Our target is the [ribosomal protein bS18]-alanine N-acetyltransferase from Gallaecimonas, or possibly one domain of it: MTFSTASPADLPALQFIESHQDYPWSETQLASCFGEGYRVRLLWQDNLTVGFSICQRVLDESTLFNICVLPACRGLGFGKLLMDDLIVEARAAGDSAIFLEVRASNSEAIGLYRRMGFEEVGRRKGYYPTVSTREDALVMRFSLDKV

Our starting design is a minibinder of 71 residues: SNASDYADFQDYMDFLDHKYGLNPMQFRLLLRLKESIEAGDKADFEAVKAYIKKFLSDEDFSVVEQFTDLV

A model of the two together, with the target as the first chain:
């Protein structure tokens, strides 16, 4: 398992992995994540890209915008590897915290994030669409100030 | 369009979130602004406010500045 930092040339790989999500980002949304403060990381198994993360640093905080693993590769700990990569970089850069947003109904992801040390610090009402309406996003925080 | 139209900054923050469809970083900046108001941390408030100005209209940003008297 290895990591690399993506460039715009990797957009087709990002689009391919993202297309398997229930609520995929558009090509335009993915393409917008190569500006200042962004970090796009690819996770490789041999010569295959199996997942990615997208985050942005502003001031002394990083925000995880998207994390994705190919369906066939889920349940193998690759999501945790992507999260660990983010945490290691954020700590090395001197960030005070990492933030993420997650659908309120996504109990499995919320459980994972809590086990990793994230805690809920906010809520966005109706941020995520559903079939018939919208659902809340939980805002979660991982503290780095206790190193 | 002034701060007295809202019960507190949380109420205004919810308005902005719905109006702009903020991305996760933009929403986090608003939440951080609320935290700096509650803590009385003027330096953090000013730093965060400078980033918020970049994605709000002049009118909406002027309401943010009216909450400055609470820090």
């Amino acid at each position: 398992m290895t990591f690399s930092t993506a460039s715009p040339a990797d957009l087709p790989a990002l689009q391919f992995i993202e297309s398997h999500q229930d609520y995929p980002w558009s090509e335009t949304q993915l393409a917008s994540c190569f500006g200042e403060g962004y970090r796009v990381r690819l996770l490789w198994q041999d010569n295959l890209t199996v997942g990615f993360s997208i985050c942005q640093r502003v001031l002394d905080e990083s925000t995880l915008f998207n994390i994705c693993v190919l369906p066939a590769c889920r349940g193998l700990g690759f999501g945790k590897l992507l999260m660990d990569d983010l945490i290691v970089e954020a700590r090395a850069a001197g960030d005070s915290a990492i933030f993420l947003e997650v659908r309120a109904s996504n109990s499995e992801a919320i459980g994972l994030y809590r086990r990793m040390g994230f805690e809920e610090v906010g809520r966005r009402k109706g941020y995520y669409p559903t079939v018939s309406t919208r659902e809340d996003a939980l805002v979660m925080r991982f503290s780095l100030d206790k190193v | 369009s002034n701060a007295s139209d809202y019960a507190d900054f949380q109420d205004y923050m919810d308005f902005l979130d719905h109006k702009y469809g903020l991305n996760p970083m933009q929403f986090r900046l608003l939440l951080r602004l609320k935290e700096s108001i509650e803590a009385g941390d003027k330096a953090d408030f000013e730093a965060v406010k400078a980033y918020i100005k970049k994605f709000l209209s002049d009118e909406d940003f002027s309401v943010v500045e009216q909450f400055t008297d609470l820090v």

The site on the target consists mostly of strand residues: Gln56, Val58, Glu61, Thr63, Phe65, Phe99, Glu101, Arg124 and Val139. Loops add Leu59, Asp60 and Tyr127. The binder meets this surface mainly with its second helix, helped by the first and third helices and by the loop leading into the second. Every structure here is computed, and every verdict on binding comes from a prediction about the interface, not from a measurement.

We begin with three binder mutations together, p.Asn23Gln, p.Pro24Ala and p.Arg28Tyr, and the prediction is far worse than for the starting design. Before the change, Asn23 in the loop only grazes the target's Phe65, Arg124 and Tyr127. In the second helix, Pro24 rests against the target's Phe65 and Glu101, while Arg28 forms a salt bridge with Glu61 and lies against Phe99. The variant cannot be placed on the target with any confidence, so we have no new contacts to read and cannot divide the blame. We keep the starting design.

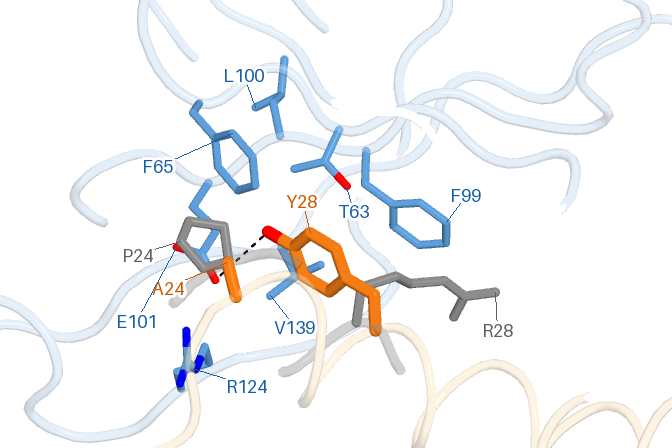
Here are p.Arg28Tyr and p.Pro24Ala near the target's Phe65, Phe99 and Glu101, with old side chains in gray, new ones in orange and target residues in blue. The close-ups each come from a single predicted structure, whose polar contacts are dashed; the text goes by what most predictions agree on, which may be fewer bonds.

Next we combine p.Met25Phe, p.Arg28His and p.Tyr51Ala, and the computed effect on binding is strongly negative. Met25, in the second helix, sits against the target's Val58 and Phe65; phenylalanine keeps Val58 but trades Phe65 for Leu59 and Glu61. His28 still touches the target's Glu61 and Phe99, with a hydrogen bond replacing the salt bridge, as you might expect of a shorter, mostly neutral side chain. In the third helix, Ala51 gives up the tyrosine's contact with the target's Val58 and Leu59. The binder's Glu35 gains a salt bridge to the target's Arg141, but this evidently does not make up for the combined changes.

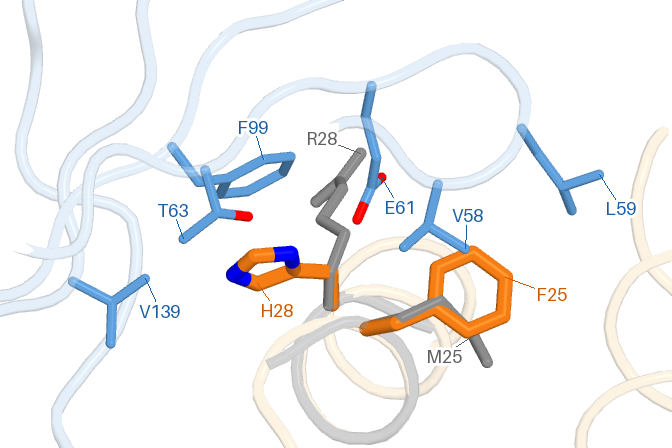
With the old binder laid onto the new pose, p.Met25Phe and p.Arg28His appear beside the target's Val58, Leu59, Glu61 and Phe99.

Now take p.Pro24Asn alone: predicted binding goes down. Asparagine keeps the proline's contacts with the target's Phe65 and Glu101, adds Thr63, and hydrogen bonds to Arg124 and Tyr127. So the contacts do not explain the loss. Perhaps proline's rigid ring steadies the start of the helix, or perhaps the new hydrogen bonds do not repay the cost of stripping water from an amide. Proline stays.

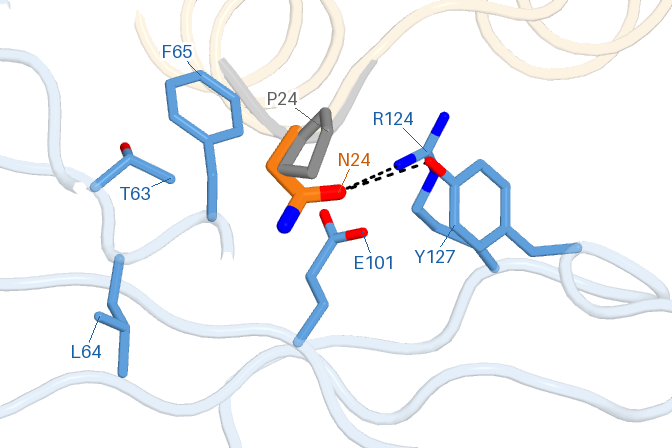
We see p.Pro24Asn among the target's Thr63, Phe65, Glu101, Arg124 and Tyr127.

With p.Arg28Glu, the modelled binder holds the target less firmly than the starting design does. Glutamate still lies against the target's Phe99, but it puts a negative charge beside Glu61, where arginine offered a positive one. Turning an attraction into a repulsion is the likely cost. The bridge from the binder's Glu35 to the target's Arg141 appears again, and again the variant is set aside.

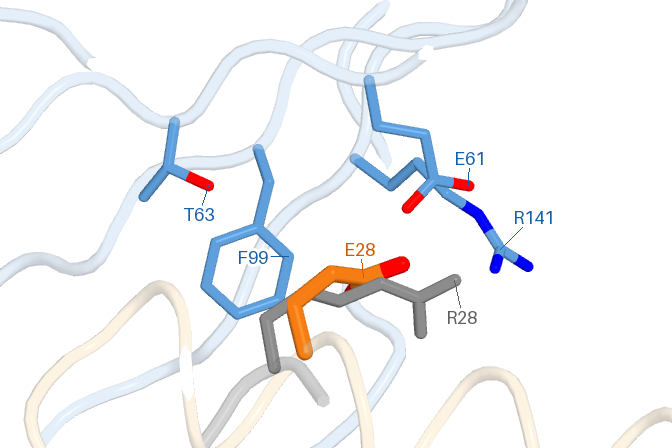
This is p.Arg28Glu with the target's Glu61, Thr63, Phe99 and Arg141.

Under p.His18Lys, predicted affinity for the target goes up. The histidine, in the first helix, makes a hydrogen bond to the backbone of the target's Lys125, whereas the lysine has no lasting contact with the target. Elsewhere, the binder's Leu29 comes to rest on the target's Val58. It may be that releasing the first helix lets the second settle a little differently, though that is only an inference. We carry Lys18 forward, and this becomes the best design so far.

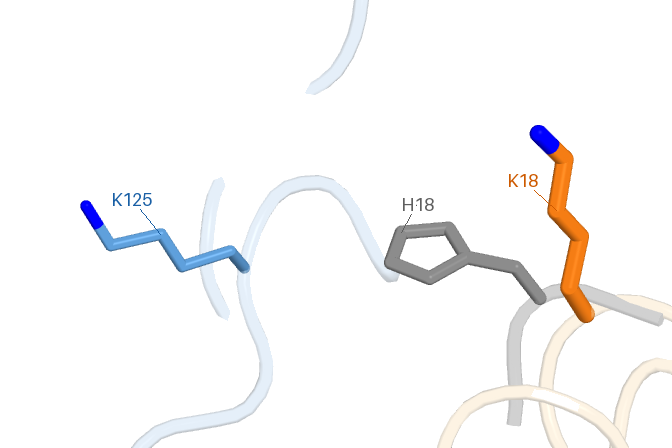
Here p.His18Lys is drawn alongside the target's Lys125.

With p.Asn23Trp, the binder is expected to bind less tightly than the best design so far. Asparagine at this loop position touches the target's Phe65, and the much larger tryptophan also reaches Trp25 and Cys33. Meanwhile the binder's Ala47 picks up the target's Leu59, and Leu29 loses Val58. The bulky ring may be nudging the binder out of its preferred seat, so we keep asparagine.

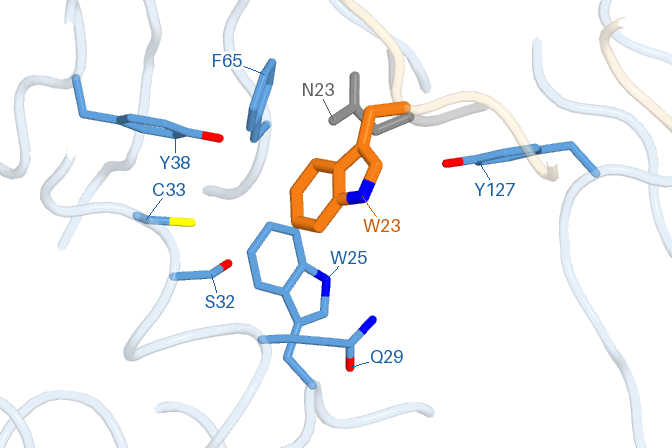
We see p.Asn23Trp with target residues including Trp25, Cys33, Phe65 and Tyr127.

Move one residue back along the loop to p.Leu22Arg, and the prediction is far worse than for the best design so far. Leu22 uses its backbone to hydrogen bond with the target's Arg124 and Tyr127. Arginine keeps the bond to Tyr127 and lies against that residue, but it loses the bond to Arg124 and brings its positive charge near the target's Arg134. Both the lost bond and the repulsion could contribute. Notice that a side chain can matter even where the backbone makes the contact.

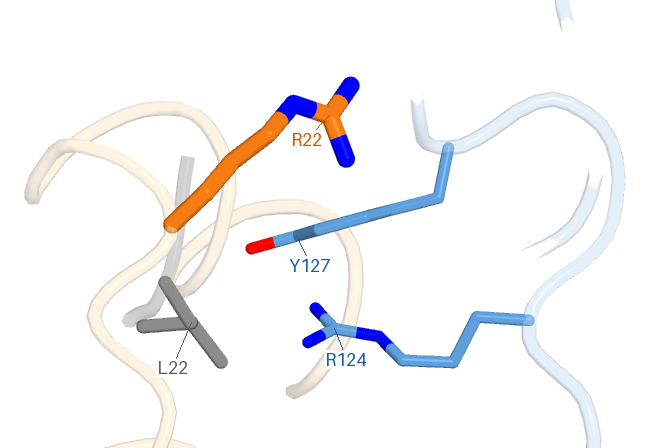
This view shows p.Leu22Arg next to the target's Arg124 and Tyr127.

For p.Leu31Gln, the computed effect on binding is positive. This position is in the second helix, and neither leucine nor the more polar glutamine stays in touch with the target. The contact that changes is some way off, where Ala47 in the binder's third helix now meets the target's Leu59. That contact also appeared with Trp23, so it is an incomplete explanation, and the effect is probably indirect. Gln31 joins Lys18 in the best design so far.

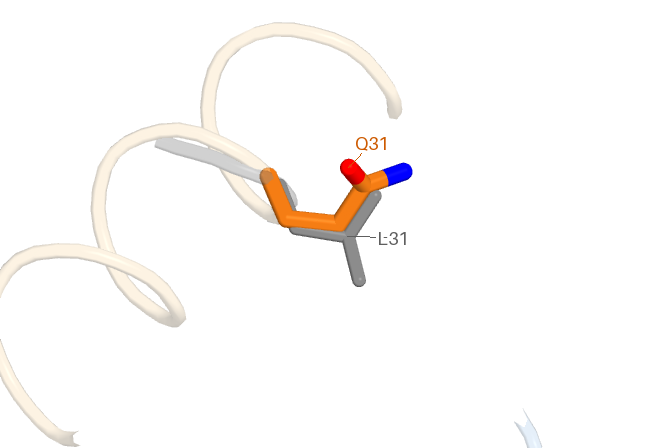
Here is p.Leu31Gln, with no target residue near enough to draw.

On to p.Tyr51Glu, where predicted binding stays about where it was. Tyrosine and glutamate both lie against the target's Val58 and Leu59. Presumably the methylene groups of glutamate cover enough of this hydrophobic patch that the aromatic ring is dispensable. With nothing gained, we keep tyrosine for now.

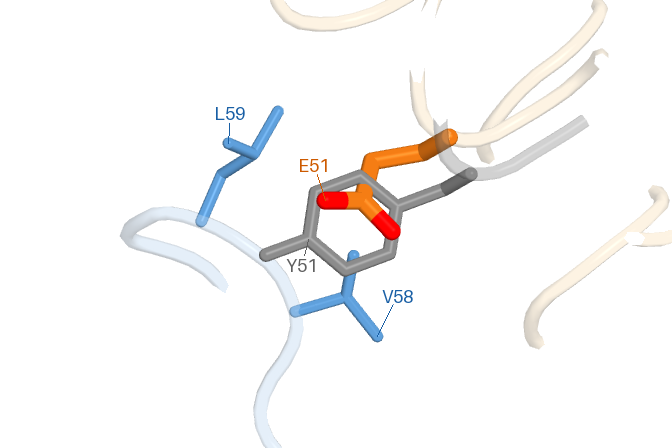
We see p.Tyr51Glu against the target's Val58 and Leu59.

With p.Ile37Met, p.Phe45Ile and p.Tyr51Glu together, the modelled binder holds the target more firmly than the best design so far. Position 37 in the second helix and position 45 in the third have no persistent target contact before or after, and Glu51 again takes over the tyrosine's contacts with the target's Val58 and Leu59. Since Glu51 alone made little difference, the gain seems to need one or both of the other mutations, perhaps through the way the binder's helices fit together. The contacts cannot tell us. All three mutations are carried forward.

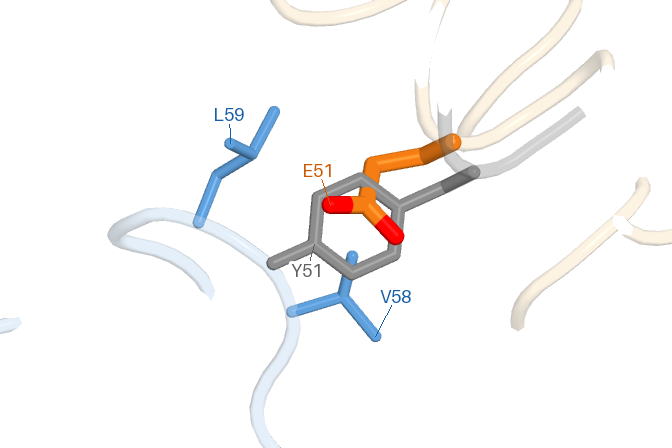
This view shows p.Tyr51Glu, from the triple mutant, with the target's Val58 and Leu59.

Under p.Asn23Asp, predicted affinity holds roughly steady. Asparagine is only brushing the target's Phe65, Arg124 and Tyr127, and aspartate settles against Phe65. The two side chains are almost the same size, so, taken with the tryptophan result, this suggests that the position is more sensitive to bulk than to a negative charge. Asn23 remains.

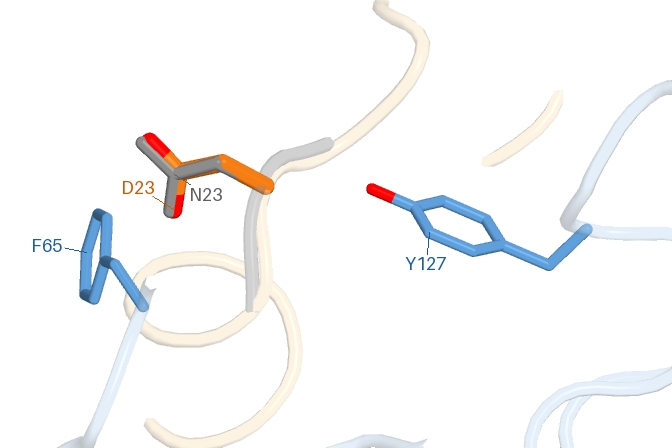
Here is p.Asn23Asp beside the target's Phe65 and Tyr127.

With p.Met25Ser, the binder is expected to bind about as tightly as the best design so far. Methionine spreads across the target's Val58, Thr63 and Phe65. Little serine keeps only Phe65 of those, but its hydroxyl finds a hydrogen bond with Gln56. The polar contact may offset the lost packing, or the packing may have been worth little to begin with. We keep methionine.

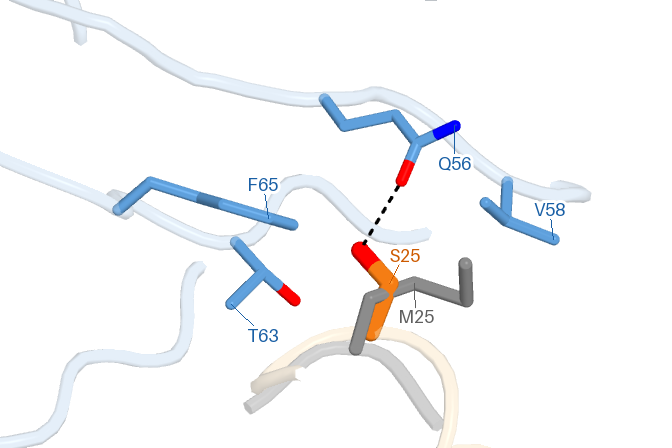
We see p.Met25Ser among the target's Gln56, Val58, Thr63 and Phe65.

Now p.Arg28Tyr by itself, and the prediction is far worse than for the best design so far. The ring lies against the target's Phe99 and Val139, but the salt bridge to Glu61 is gone. The binder's Ala47 also loses the target's Leu59, while its Lys54 pairs with the target's Glu36. Every replacement we have seen for Arg28 gives up the bridge to Glu61, which makes that the likely common cause. Tyrosine carries no repelling charge and still costs a great deal, so its rigid bulk may be a further problem.

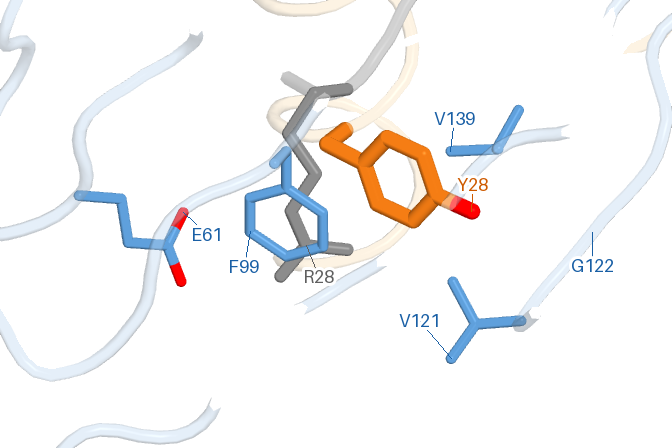
This is p.Arg28Tyr with target residues including Glu61, Phe99 and Val139.

For p.Asp17Trp, p.Leu22Trp and p.Ala47Trp together, the computed effect on binding is strongly negative. Asp17, in the first helix, has a salt bridge to the target's Arg124, and tryptophan there loses touch with the target. Trp22 keeps the backbone hydrogen bond to Tyr127 but drops the one to Arg124, as Arg22 did. Trp47 extends alanine's contact with the target's Leu59 to Asp60, while the binder's Arg32 no longer rests on Leu59. The loosened grip on Arg124 is a plausible culprit, but we cannot single out one mutation, and none is kept.

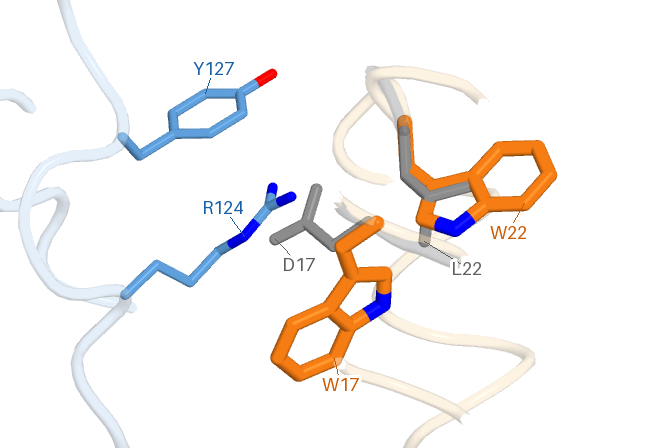
Here p.Leu22Trp and p.Asp17Trp are drawn with the target's Arg124 and Tyr127.

Consider p.Ala3Met, p.Met13Ile and p.Glu38Asp: predicted binding is essentially unchanged. These positions lie in the N-terminal loop, the first helix and the second helix, respectively, and none has a lasting target contact in either form. That fits a neutral result, and the best design so far stands.

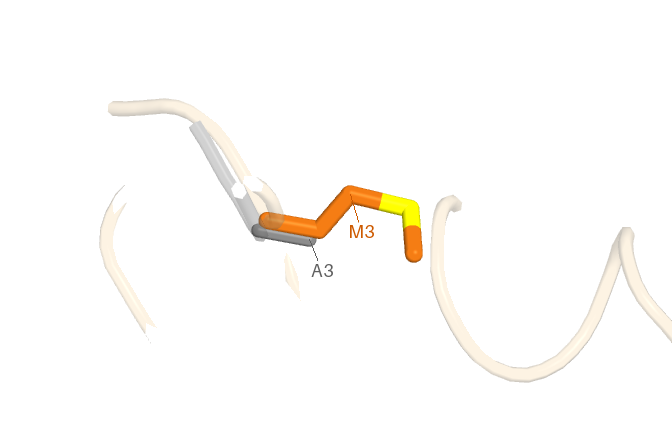
We see p.Ala3Met, with no target residue close enough to appear.

With p.Asp17Gln, p.Met25Leu and p.Phe27Glu, the modelled binder holds the target less firmly. Gln17 reduces the salt bridge with the target's Arg124 to a neutral hydrogen bond. Leu25 keeps methionine's contacts with Val58, Thr63 and Phe65 and adds Gln56. In the second helix, Phe27 lies against the target's Arg124, and glutamate keeps that contact while forming a salt bridge of its own. Moving the negative charge from position 17 to 27 may be a poor exchange, particularly at the price of an aromatic ring, but these effects are not separated. We keep none of them.

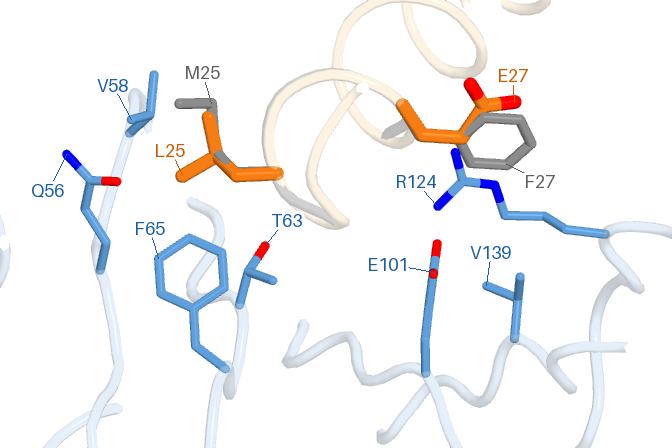
This view shows p.Met25Leu and p.Phe27Glu with target residues including Gln56, Val58, Phe65 and Arg124.

The best design overall, then, carries p.His18Lys, p.Leu31Gln, p.Ile37Met, p.Phe45Ile and p.Tyr51Glu. It is predicted to bind far better than the starting design, and its interface is modelled with confidence. Here is its sequence: SNASDYADFQDYMDFLDKKYGLNPMQFRLLQRLKESMEAGDKADIEAVKAEIKKFLSDEDFSVVEQFTDLV

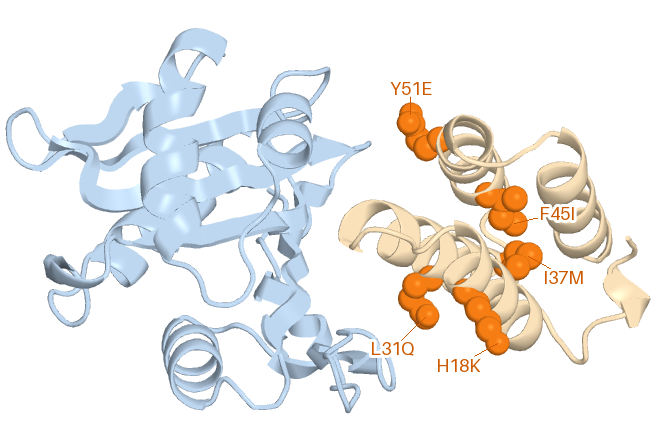
The whole final complex is shown with the target in pale blue, the binder in pale orange and the side chains that differ from the start as orange spheres.

So what does this target want from a binder? On its acidic side, the predictions favor long, positively charged side chains. The binder's Arg28 pairs with Glu61 while lying on Phe99, and its Arg32, never mutated here, pairs with Asp60 and Glu61 while lying on Leu59. Around the target's Arg124, they favor keeping the acidic Asp17 and aromatic Phe27, though these were changed only in combinations, and Leu22, whose backbone bonds to Arg124 and Tyr127. Against Phe65 and Glu101, they favor the compact, rigid Pro24.

The hydrophobic patch at the target's Val58 and Leu59 is covered by the binder's Met25, Leu29, Ala47 and Glu51, and here there is some latitude: serine serves about as well at 25, and tyrosine at 51. The predictions argue against an acid or an aromatic ring at 28, arginine at 22, tryptophan at 23 and asparagine at 24. Extra contacts alone are no guide, since the predicted gains come with changes at 18, at 31, and at 37 and 45 together with 51, and of those side chains only Glu51 stays in touch with the target. What the predictions favor is preserving the charged and backbone anchors while adjusting the binder around them.